# Exploring a minibinder for a GNAT family N-acetyltransferase

The target is a GNAT family N-acetyltransferase.

Target sequence: MTAFREARSGDLEAVLRLYRQLQPGDPVVSDGADRAVFERILSSTGLHLFVLEMDGVVVATTYLNVIPNITRSASSYAVIENVVVDEALRGTGLGKRIMEGTLRAAWGVGCYKAMLMTGSSRPATHAFYRACGFEAGVKTAYLARPS

Starting binder sequence: SEPLTASQRQAVVEVIEEGLAEGDLEDIQELLDEMGEESFSLVSPEAGDTYNQIKAAYKAGDDETYKALLREFIELLR

Predicted structure:
């Protein structure tokens, strides 16, 4: 049985396991900062860390950021980050399922759009997002980093 | 869930056509794995059935059957 839900306090290790697949080179946080940030996300009204749970195991996650906005009749917009499906569970459609749940949540709170960015050049990645209803090339992304 | 729109179906068709032309079967199957059977069963029962046959052929390493099924699949999605 597969269920779409918000992450809970007990899900940190499962979420971190998935994040290591997404960014295998990320440094390990040793001072508890990741727990502190995780709990802050769970307690924040506009931040939604979603998971898919299959047979008691967390197998996919997304991070929906709902951003208050004054324009567009005061409608929020959303940014989706950290999309990952457990690599061991390929072939089960989990990517489409968690993205559908994530977008449904965004629409349910009145977002007039949802955006994501990918550094991937893989045709499959781009086609997947298009099949989820995203349009590519609508905007140009600019990135700045701290000096 | 809702059936894939014509635009969404076309995105899948394009990856399949490109992968077949370039021999990148892994890229095709990565997309199909993320979409899952339900996405295609909502288009038609035939598309759902063909999806499952494609998955089985890929797992079996039967590239000739895999490619033939993909060509049928494209027509079911158009």
């Amino acid at each position: 049985m597969t269920a779409f839900r918000e992450a809970r306090s007990g899900d940190l290790e499962a979420v971190l396991r998935l994040y290591r697949q997404l960014q295998p080179g990320d440094p390990v946080v040793s001072d508890g900062a990741d727990r502190a940030v995780f709990e802050r996300i769970l307690s924040s009204t506009g931040l939604h860390l979603f998971v898919l749970e299959m047979d008691g195991v967390v197998v996919a996650t997304t991070y929906l950021n709902v951003i208050p906005n004054i324009t567009r009749s005061a409608s929020s917009y959303a940014v989706i980050e950290n999309v990952v499906v457990d690599e061991a569970l390929r072939g089960t459609g989990l990517g489409k399922r968690i993205m559908e749940g994530t977008l449904r949540a965004a629409w349910g709170v009145g977002c007039y759009k949802a955006m994501l960015m990918t550094g991937s050049s893989r045709p499959a990645t781009h086609a997947f997002y298009r099949a989820c209803g995203f349009e590519a090339g609508v905007k140009t992304a600019y990135l700045a980093r701290p000096s | 869930s809702e059936p894939l729109t014509a635009s969404q179906r076309q995105a899948v068709v394009e990856v399949i056509e490109e992968g077949l032309a370039e021999g990148d079967l892994e890229d095709i199957q990565e997309l199909l794995d993320e979409m899952g059977e339900e996405s295609f069963s909502l288009v038609s029962p035939e598309a759902g059935d063909t999806y499952n046959q494609i998955k089985a052929a890929y797992k079996a390493g039967d590239d000739e059957t895999y490619k033939a099924l993909l060509r049928e699949f494209i027509e079911l999605l158009r």

Every structure and binding outcome described here is a computational prediction, not a measurement.

## Step 1: p.Asp33His

Suppose someone makes the replacement p.Asp33His in the binder's helix 2. Is that an upgrade for binding?

Prediction: No, a downgrade. Asp33 lies against target Arg90 and Gly91, forms a salt bridge with that arginine, and shares a backbone hydrogen bond with target Gly93. With histidine, the binder cannot be placed reliably, so blaming the lost charge or the bulky ring is only an inference. The starting design remains the incumbent, the best so far.

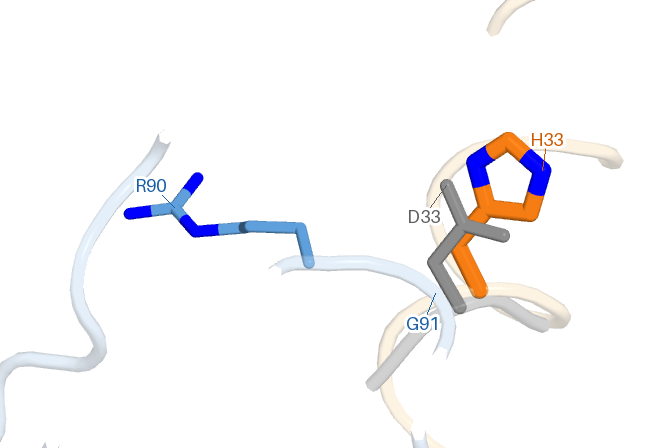
The site of p.Asp33His, with the old side chain in gray, the new one in orange, and target Arg90 and Gly91 in blue. In every panel, a dashed line is a polar contact in that particular model; a bond that most other predictions lack is treated as absent in the text.

## Step 2: p.Lys55Ala

How does p.Lys55Ala, in helix 4, affect the thermodynamic favourability of binding?

Prediction: It is essentially unaffected. Lys55 rests on target Gly91 and hydrogen-bonds to its backbone, whereas alanine makes no lasting contact. Those interactions apparently contribute little, and the incumbent stays.

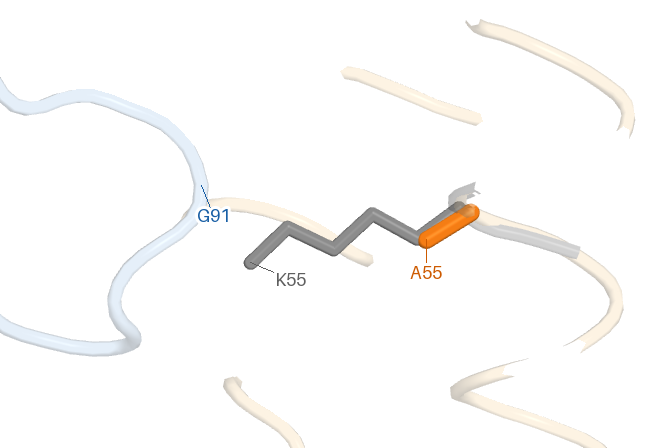
The replacement p.Lys55Ala, shown with target Gly91.

## Step 3: p.Met35Gln

What is the expected affinity change for p.Met35Gln, in helix 2?

Prediction: A decrease. Met35 sits against target Lys96 and Ala131, and the glutamine variant yields no dependable model of the complex. Glutamine has a similar reach, but its polar amide probably suits the alanine methyl and the lysine's hydrocarbon stem less well. Methionine is retained.

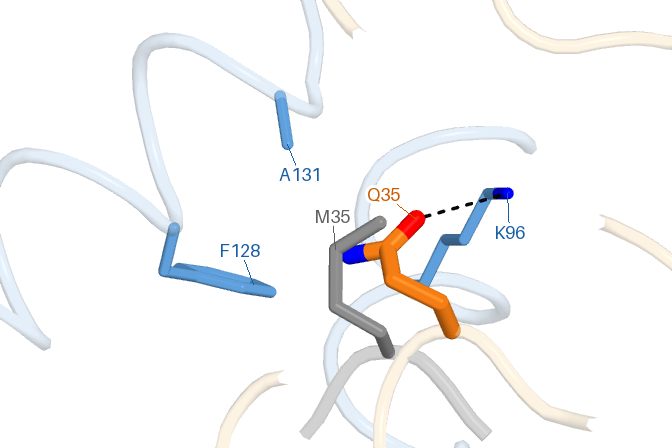
The replacement p.Met35Gln, with target Lys96, Phe128 and Ala131.

## Step 4: p.Glu34Ile

After p.Glu34Ile, in helix 2, does the binder attach to the target better than before?

Prediction: No, it attaches less well. Glu34 leans on target Phe128 and shares a backbone hydrogen bond with target Lys96. With isoleucine, the binding arrangement is uncertain. This side chain branches at its beta carbon, right beside the backbone, which may fit poorly here. The incumbent stands.

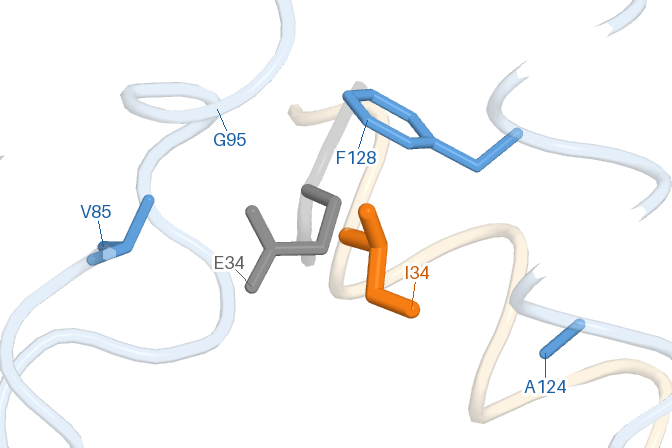
The replacement p.Glu34Ile, with target Val85, Gly95, Ala124 and Phe128.

## Step 5: p.Ala11Phe

Is the variant with p.Ala11Phe, in helix 1, predicted to be the better binder?

Prediction: No, it comes out worse. The small methyl group of Ala11 meets target Arg130. The phenylalanine variant has no convincing placement on the target, perhaps because the ring needs more room than this spot offers. Alanine stays.

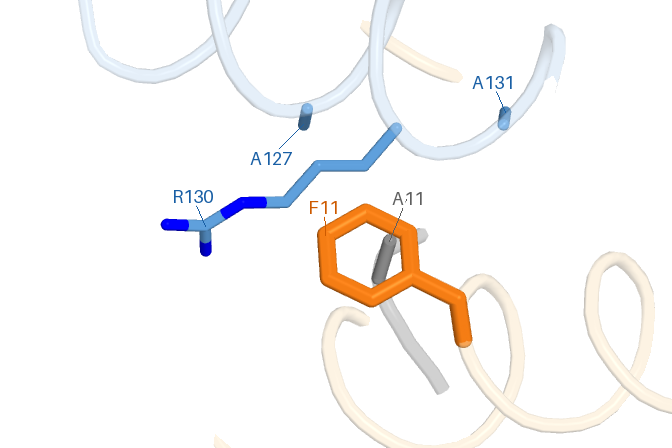
The replacement p.Ala11Phe, with target Ala127, Arg130 and Ala131.

## Step 6: p.Glu34Leu

In the computational model, does p.Glu34Leu tighten or loosen the complex?

Prediction: It tightens the complex greatly. Leucine keeps both the backbone hydrogen bond with target Lys96 and the contact with target Phe128. The partners are the same, so the gain probably comes from setting a nonpolar side chain against the aromatic ring, avoiding the cost of stripping water from a carboxylate. Unlike isoleucine, leucine branches away from the backbone and is very comfortable in a helix. This variant becomes the incumbent.

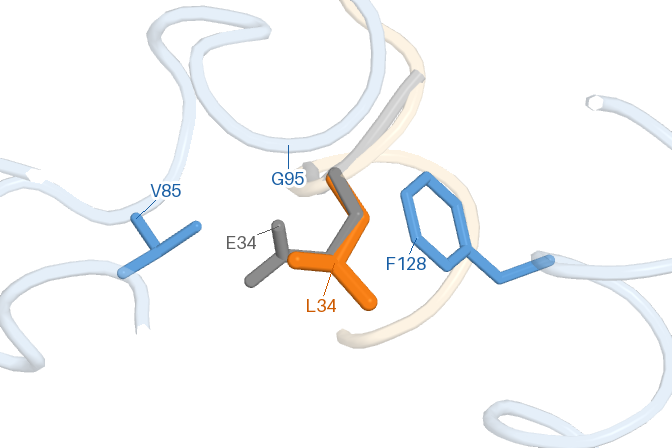
The replacement p.Glu34Leu, with target Val85, Gly95 and Phe128.

## Step 7: p.Asp33Asn

Suppose p.Asp33Asn is swapped in next to binder Leu34. Is that an upgrade for binding?

Prediction: No, more of a wash. Both residues touch target Arg90 and Gly91 and keep the backbone hydrogen bond with target Gly93. In this incumbent, Asp33 already lacks its earlier salt bridge, which may explain why a neutral residue of similar shape serves equally well. The replacement is not kept.

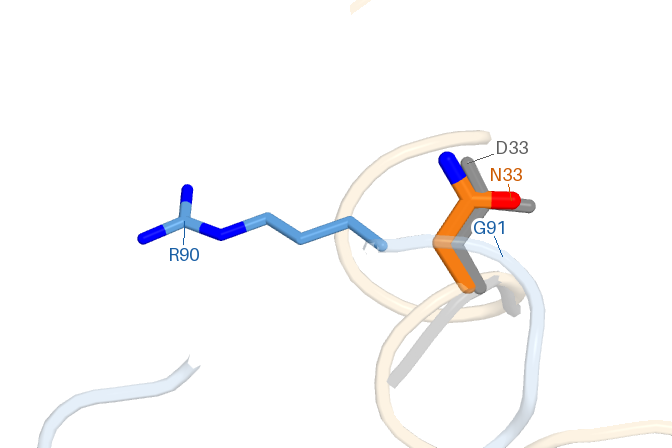
The replacement p.Asp33Asn, with target Arg90 and Gly91.

## Step 8: p.Glu14Asp

How is the thermodynamic favourability of binding affected by p.Glu14Asp, in helix 1?

Prediction: It stays about the same. Aspartate is shorter than glutamate but still forms the salt bridge with target Arg130, whose flexible side chain can presumably accommodate either length. The incumbent keeps Glu14.

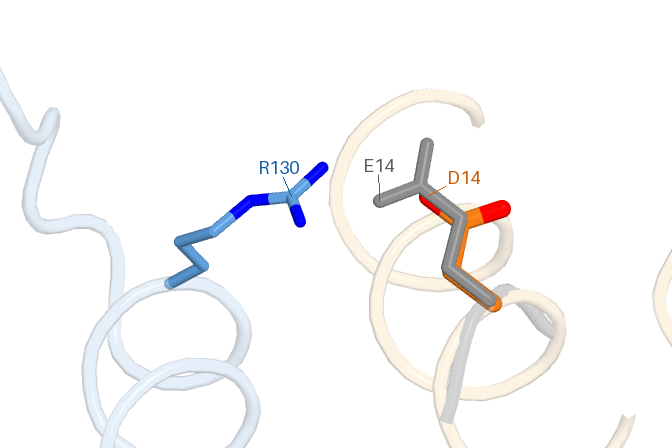
The replacement p.Glu14Asp, shown with target Arg130.

## Step 9: p.Asp27Ser and p.Glu72Arg

What affinity change is expected from p.Asp27Ser, in helix 2, together with p.Glu72Arg, in helix 5?

Prediction: An increase. In the incumbent, Asp27 forms a salt bridge with target Arg122, lies against target Pro123 and Ala124, and hydrogen-bonds to the latter's backbone. Serine only grazes the proline and alanine. Binder position 72 has no persistent target contact before or after. Elsewhere, binder Met35 gains contact with target Phe128, while binder Ala11 loses contact with target Ala127.

The smaller serine may let helix 2 settle differently, or the less negative overall charge may help. Neither replacement can be credited alone, and both enter the new incumbent.

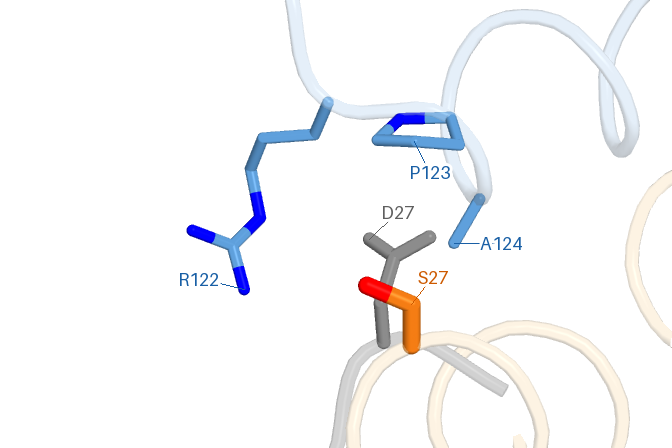
The replacement p.Asp27Ser, with target Arg122, Pro123 and Ala124.

## Step 10: p.Ala11Asn

Could you say whether the binder attaches better after p.Ala11Asn?

Prediction: No, it attaches much less well. Asparagine still touches target Arg130, but binder Glu14 loses its salt bridge to that arginine, and binder Met35 parts from target Phe128. A larger, polar residue here seems to disturb the surrounding interface. The incumbent is unchanged.

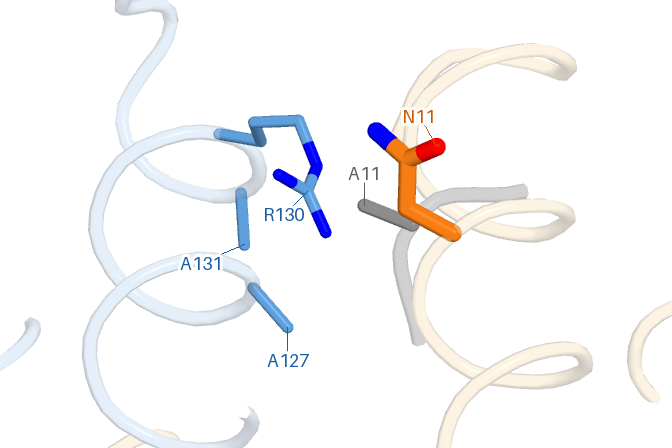
The replacement p.Ala11Asn, with target Ala127, Arg130 and Ala131.

## Step 11: p.Leu4Trp

Is the variant with p.Leu4Trp, in the binder's opening loop, predicted to bind better?

Prediction: No, far worse. Leu4 just brushes target Lys96 and Ala131, while tryptophan finds no stable contact. Binder Tyr51 gains a hydrogen bond to the backbone of target Gly91, but binder Asp33 no longer rests on target Arg90. These distant changes suggest that the large ring shifts how the binder sits. Leucine stays.

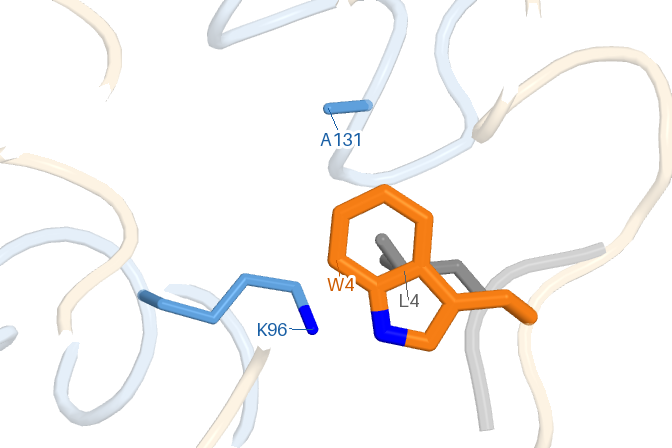
The replacement p.Leu4Trp, with target Lys96 and Ala131.

## Step 12: p.Val15His

Does p.Val15His, in helix 1, tighten or loosen the modelled complex?

Prediction: It tightens the complex by a large margin. Valine reaches only target Ala127, whereas histidine spans target Pro123, Ala124 and Ala127. Its flat ring plausibly covers this patch of small side chains more fully. Binder Gln8 also gains contact with target Gly133, although binder Leu31 loses contact with target Ala124. His15 is carried into the new incumbent.

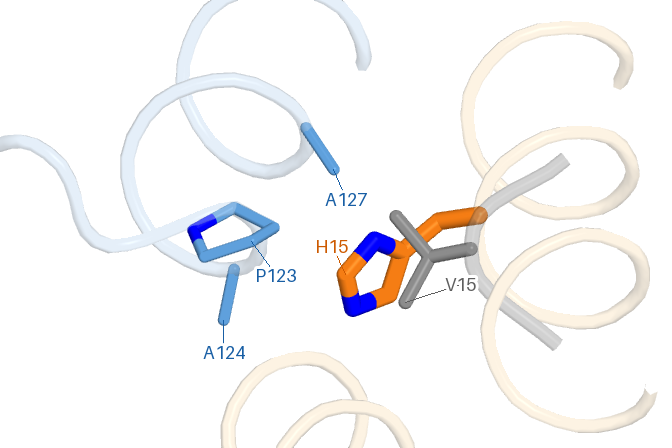
The replacement p.Val15His, with target Pro123, Ala124 and Ala127.

## Step 13: p.Lys55Ala

Suppose p.Lys55Ala is made in this newer incumbent. Is that an upgrade for binding?

Prediction: No, about even. As in step 2, alanine gives up the packing and hydrogen bond with target Gly91. The same result in a different background strengthens the inference that these contacts are dispensable. The incumbent retains Lys55.

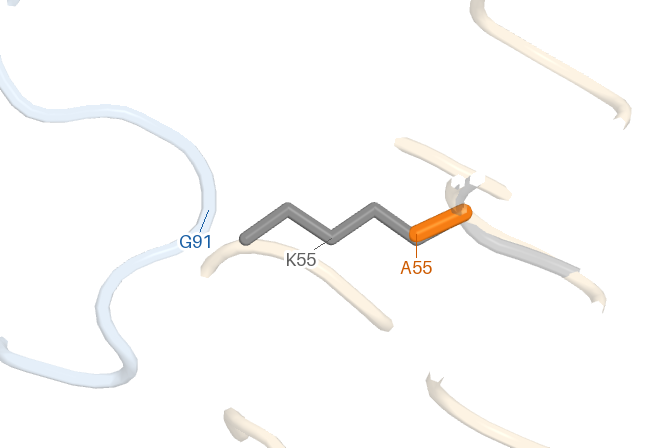
The site of p.Lys55Ala, with target Gly91.

## Step 14: p.Leu34Val

What does p.Leu34Val do to the thermodynamic favourability of binding?

Prediction: It goes down. Valine preserves the backbone hydrogen bond with target Lys96 and the contact with target Phe128, and also touches target Gly95. Meanwhile, binder Lys55 stops packing against target Gly91. Valine is beta-branched like isoleucine, so the results together suggest that shape matters here as well as hydrophobicity. Leu34 stays.

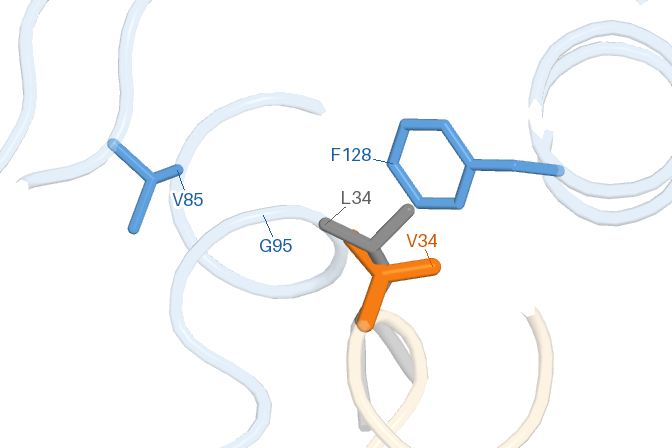
The replacement p.Leu34Val, with target Val85, Gly95 and Phe128.

## Step 15: p.Leu4Glu

What is the expected affinity change for the p.Leu4Glu variant?

Prediction: A decrease. Glutamate trades leucine's glancing contacts with target Lys96 and Ala131 for a salt bridge with that lysine. An ion pair on a loop may not repay the cost of shedding water and restraining flexible side chains. The replacement is dropped.

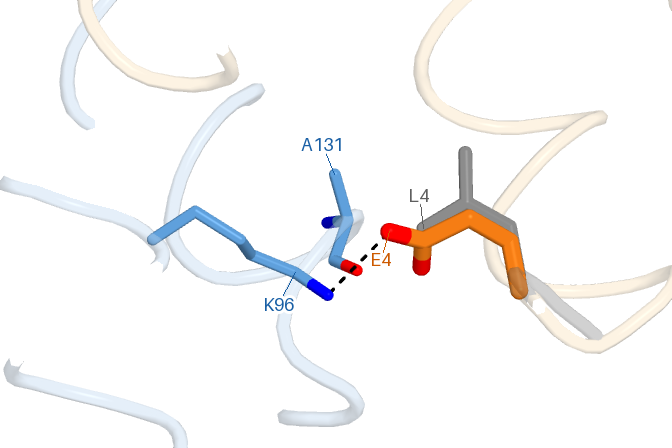
The replacement p.Leu4Glu, with target Lys96 and Ala131.

## Step 16: p.Leu4Val and p.Leu31Phe

With p.Leu4Val in the loop and p.Leu31Phe in helix 2, does the binder attach better than before?

Prediction: No, it attaches far less well. Val4 keeps only a faint contact with target Lys96. Leu31 lies against target Ala127 and Phe128, and phenylalanine extends this to target Ala124 and Ala131. The backbone of binder Glu2 gains a hydrogen bond to target Glu100, but binder His15 loses contact with target Ala124.

The new ring may compete with His15 for space, though the effects of the replacements cannot be separated. Neither is kept.

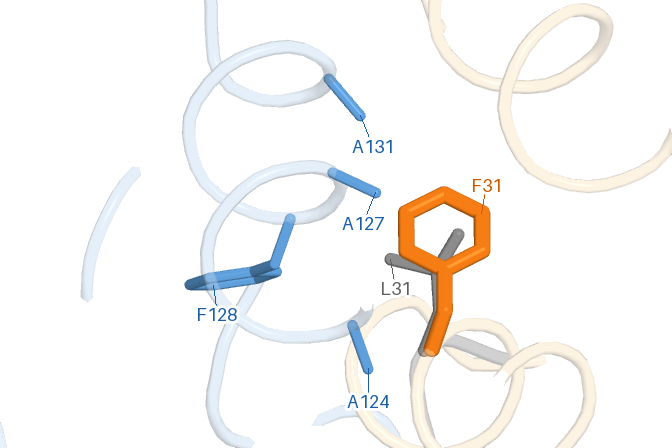
The replacement p.Leu31Phe, with target Ala124, Ala127, Phe128 and Ala131.

## Step 17: p.Ala11Tyr

Is the p.Ala11Tyr variant predicted to be the better binder here?

Prediction: No, it is worse. Tyrosine contacts target Arg130 as alanine does, but binder Gln8 loses its packing against target Gly133. Along with the phenylalanine and asparagine results, this suggests that helix 1 sits best with a small residue here. The incumbent holds.

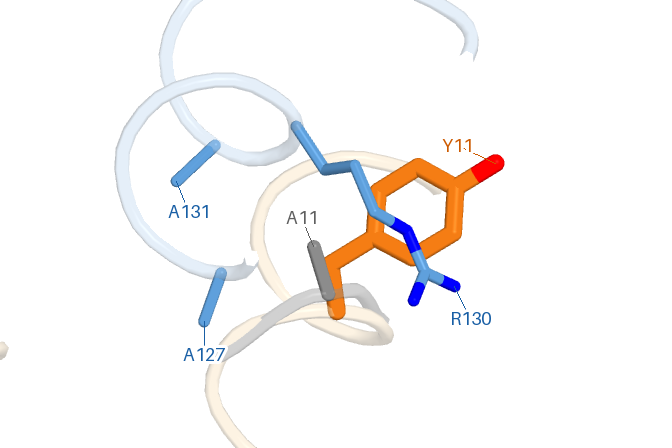
The replacement p.Ala11Tyr, with target Ala127, Arg130 and Ala131.

## Step 18: p.Leu31Tyr

In the model, does p.Leu31Tyr tighten or loosen the complex?

Prediction: It loosens the complex severely. Leucine fits against target Ala127 and Phe128, whereas the tyrosine variant's position is too uncertain for contacts to be assigned. A bulky ring with a polar hydroxyl is probably hard to accommodate on this nonpolar patch. Leu31 is retained.

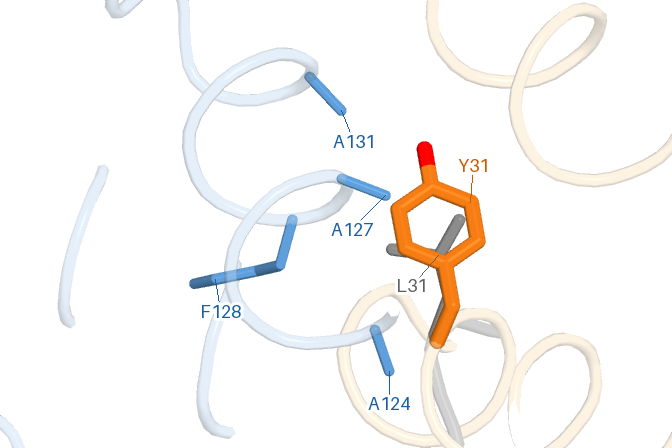
The replacement p.Leu31Tyr, with target Ala124, Ala127, Phe128 and Ala131.

## Which design comes out best?

The incumbent from step 12 is the overall best. It carries p.Val15His, p.Asp27Ser, p.Glu34Leu and p.Glu72Arg, has a confidently modelled interface, and is predicted to bind far better than the starting design.

Final binder sequence: SEPLTASQRQAVVEHIEEGLAEGDLESIQELLDLMGEESFSLVSPEAGDTYNQIKAAYKAGDDETYKALLRRFIELLR

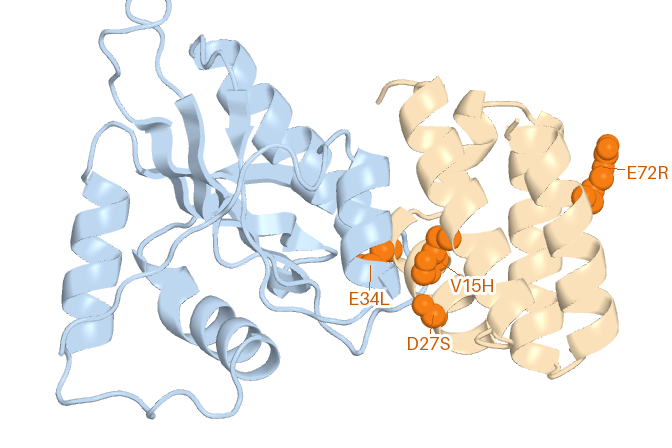
The whole final complex, with the target in pale blue, the binder in pale orange, and side chains that differ from the start as orange spheres.

## What does this target want from a binder?

The predictions favour close coverage of the target's nonpolar helical patch of Pro123, Ala124, Ala127, Phe128 and Ala131. Binder helix 2 supplies Leu31, Leu34 and Met35, nonpolar side chains without rings or beta branches, around target Phe128. Binder helix 1 supplies the His15 ring over the small residues, and a compact Ala11 beside target Arg130.

Polar contacts surround this core. Either acidic residue at binder position 14 pairs with target Arg130, and either aspartate or asparagine at position 33 keeps the backbone bond to target Gly93. Binder Ser1 bonds to target Glu100, binder Gln8 to the backbone of target Ala131 and Cys132, and binder Glu30 pairs with target Arg122, although no step tests these positions. Binder Lys55 appears optional.

In the binder, the predictions argue against larger residues at 11, aromatic rings at 31 (most clearly tyrosine), histidine at 33, beta branching or glutamate at 34, glutamine at 35, and tryptophan or glutamate at 4. They favour side chains that fit without displacing their neighbours, since an added contact, even a salt bridge, can accompany weaker predicted binding.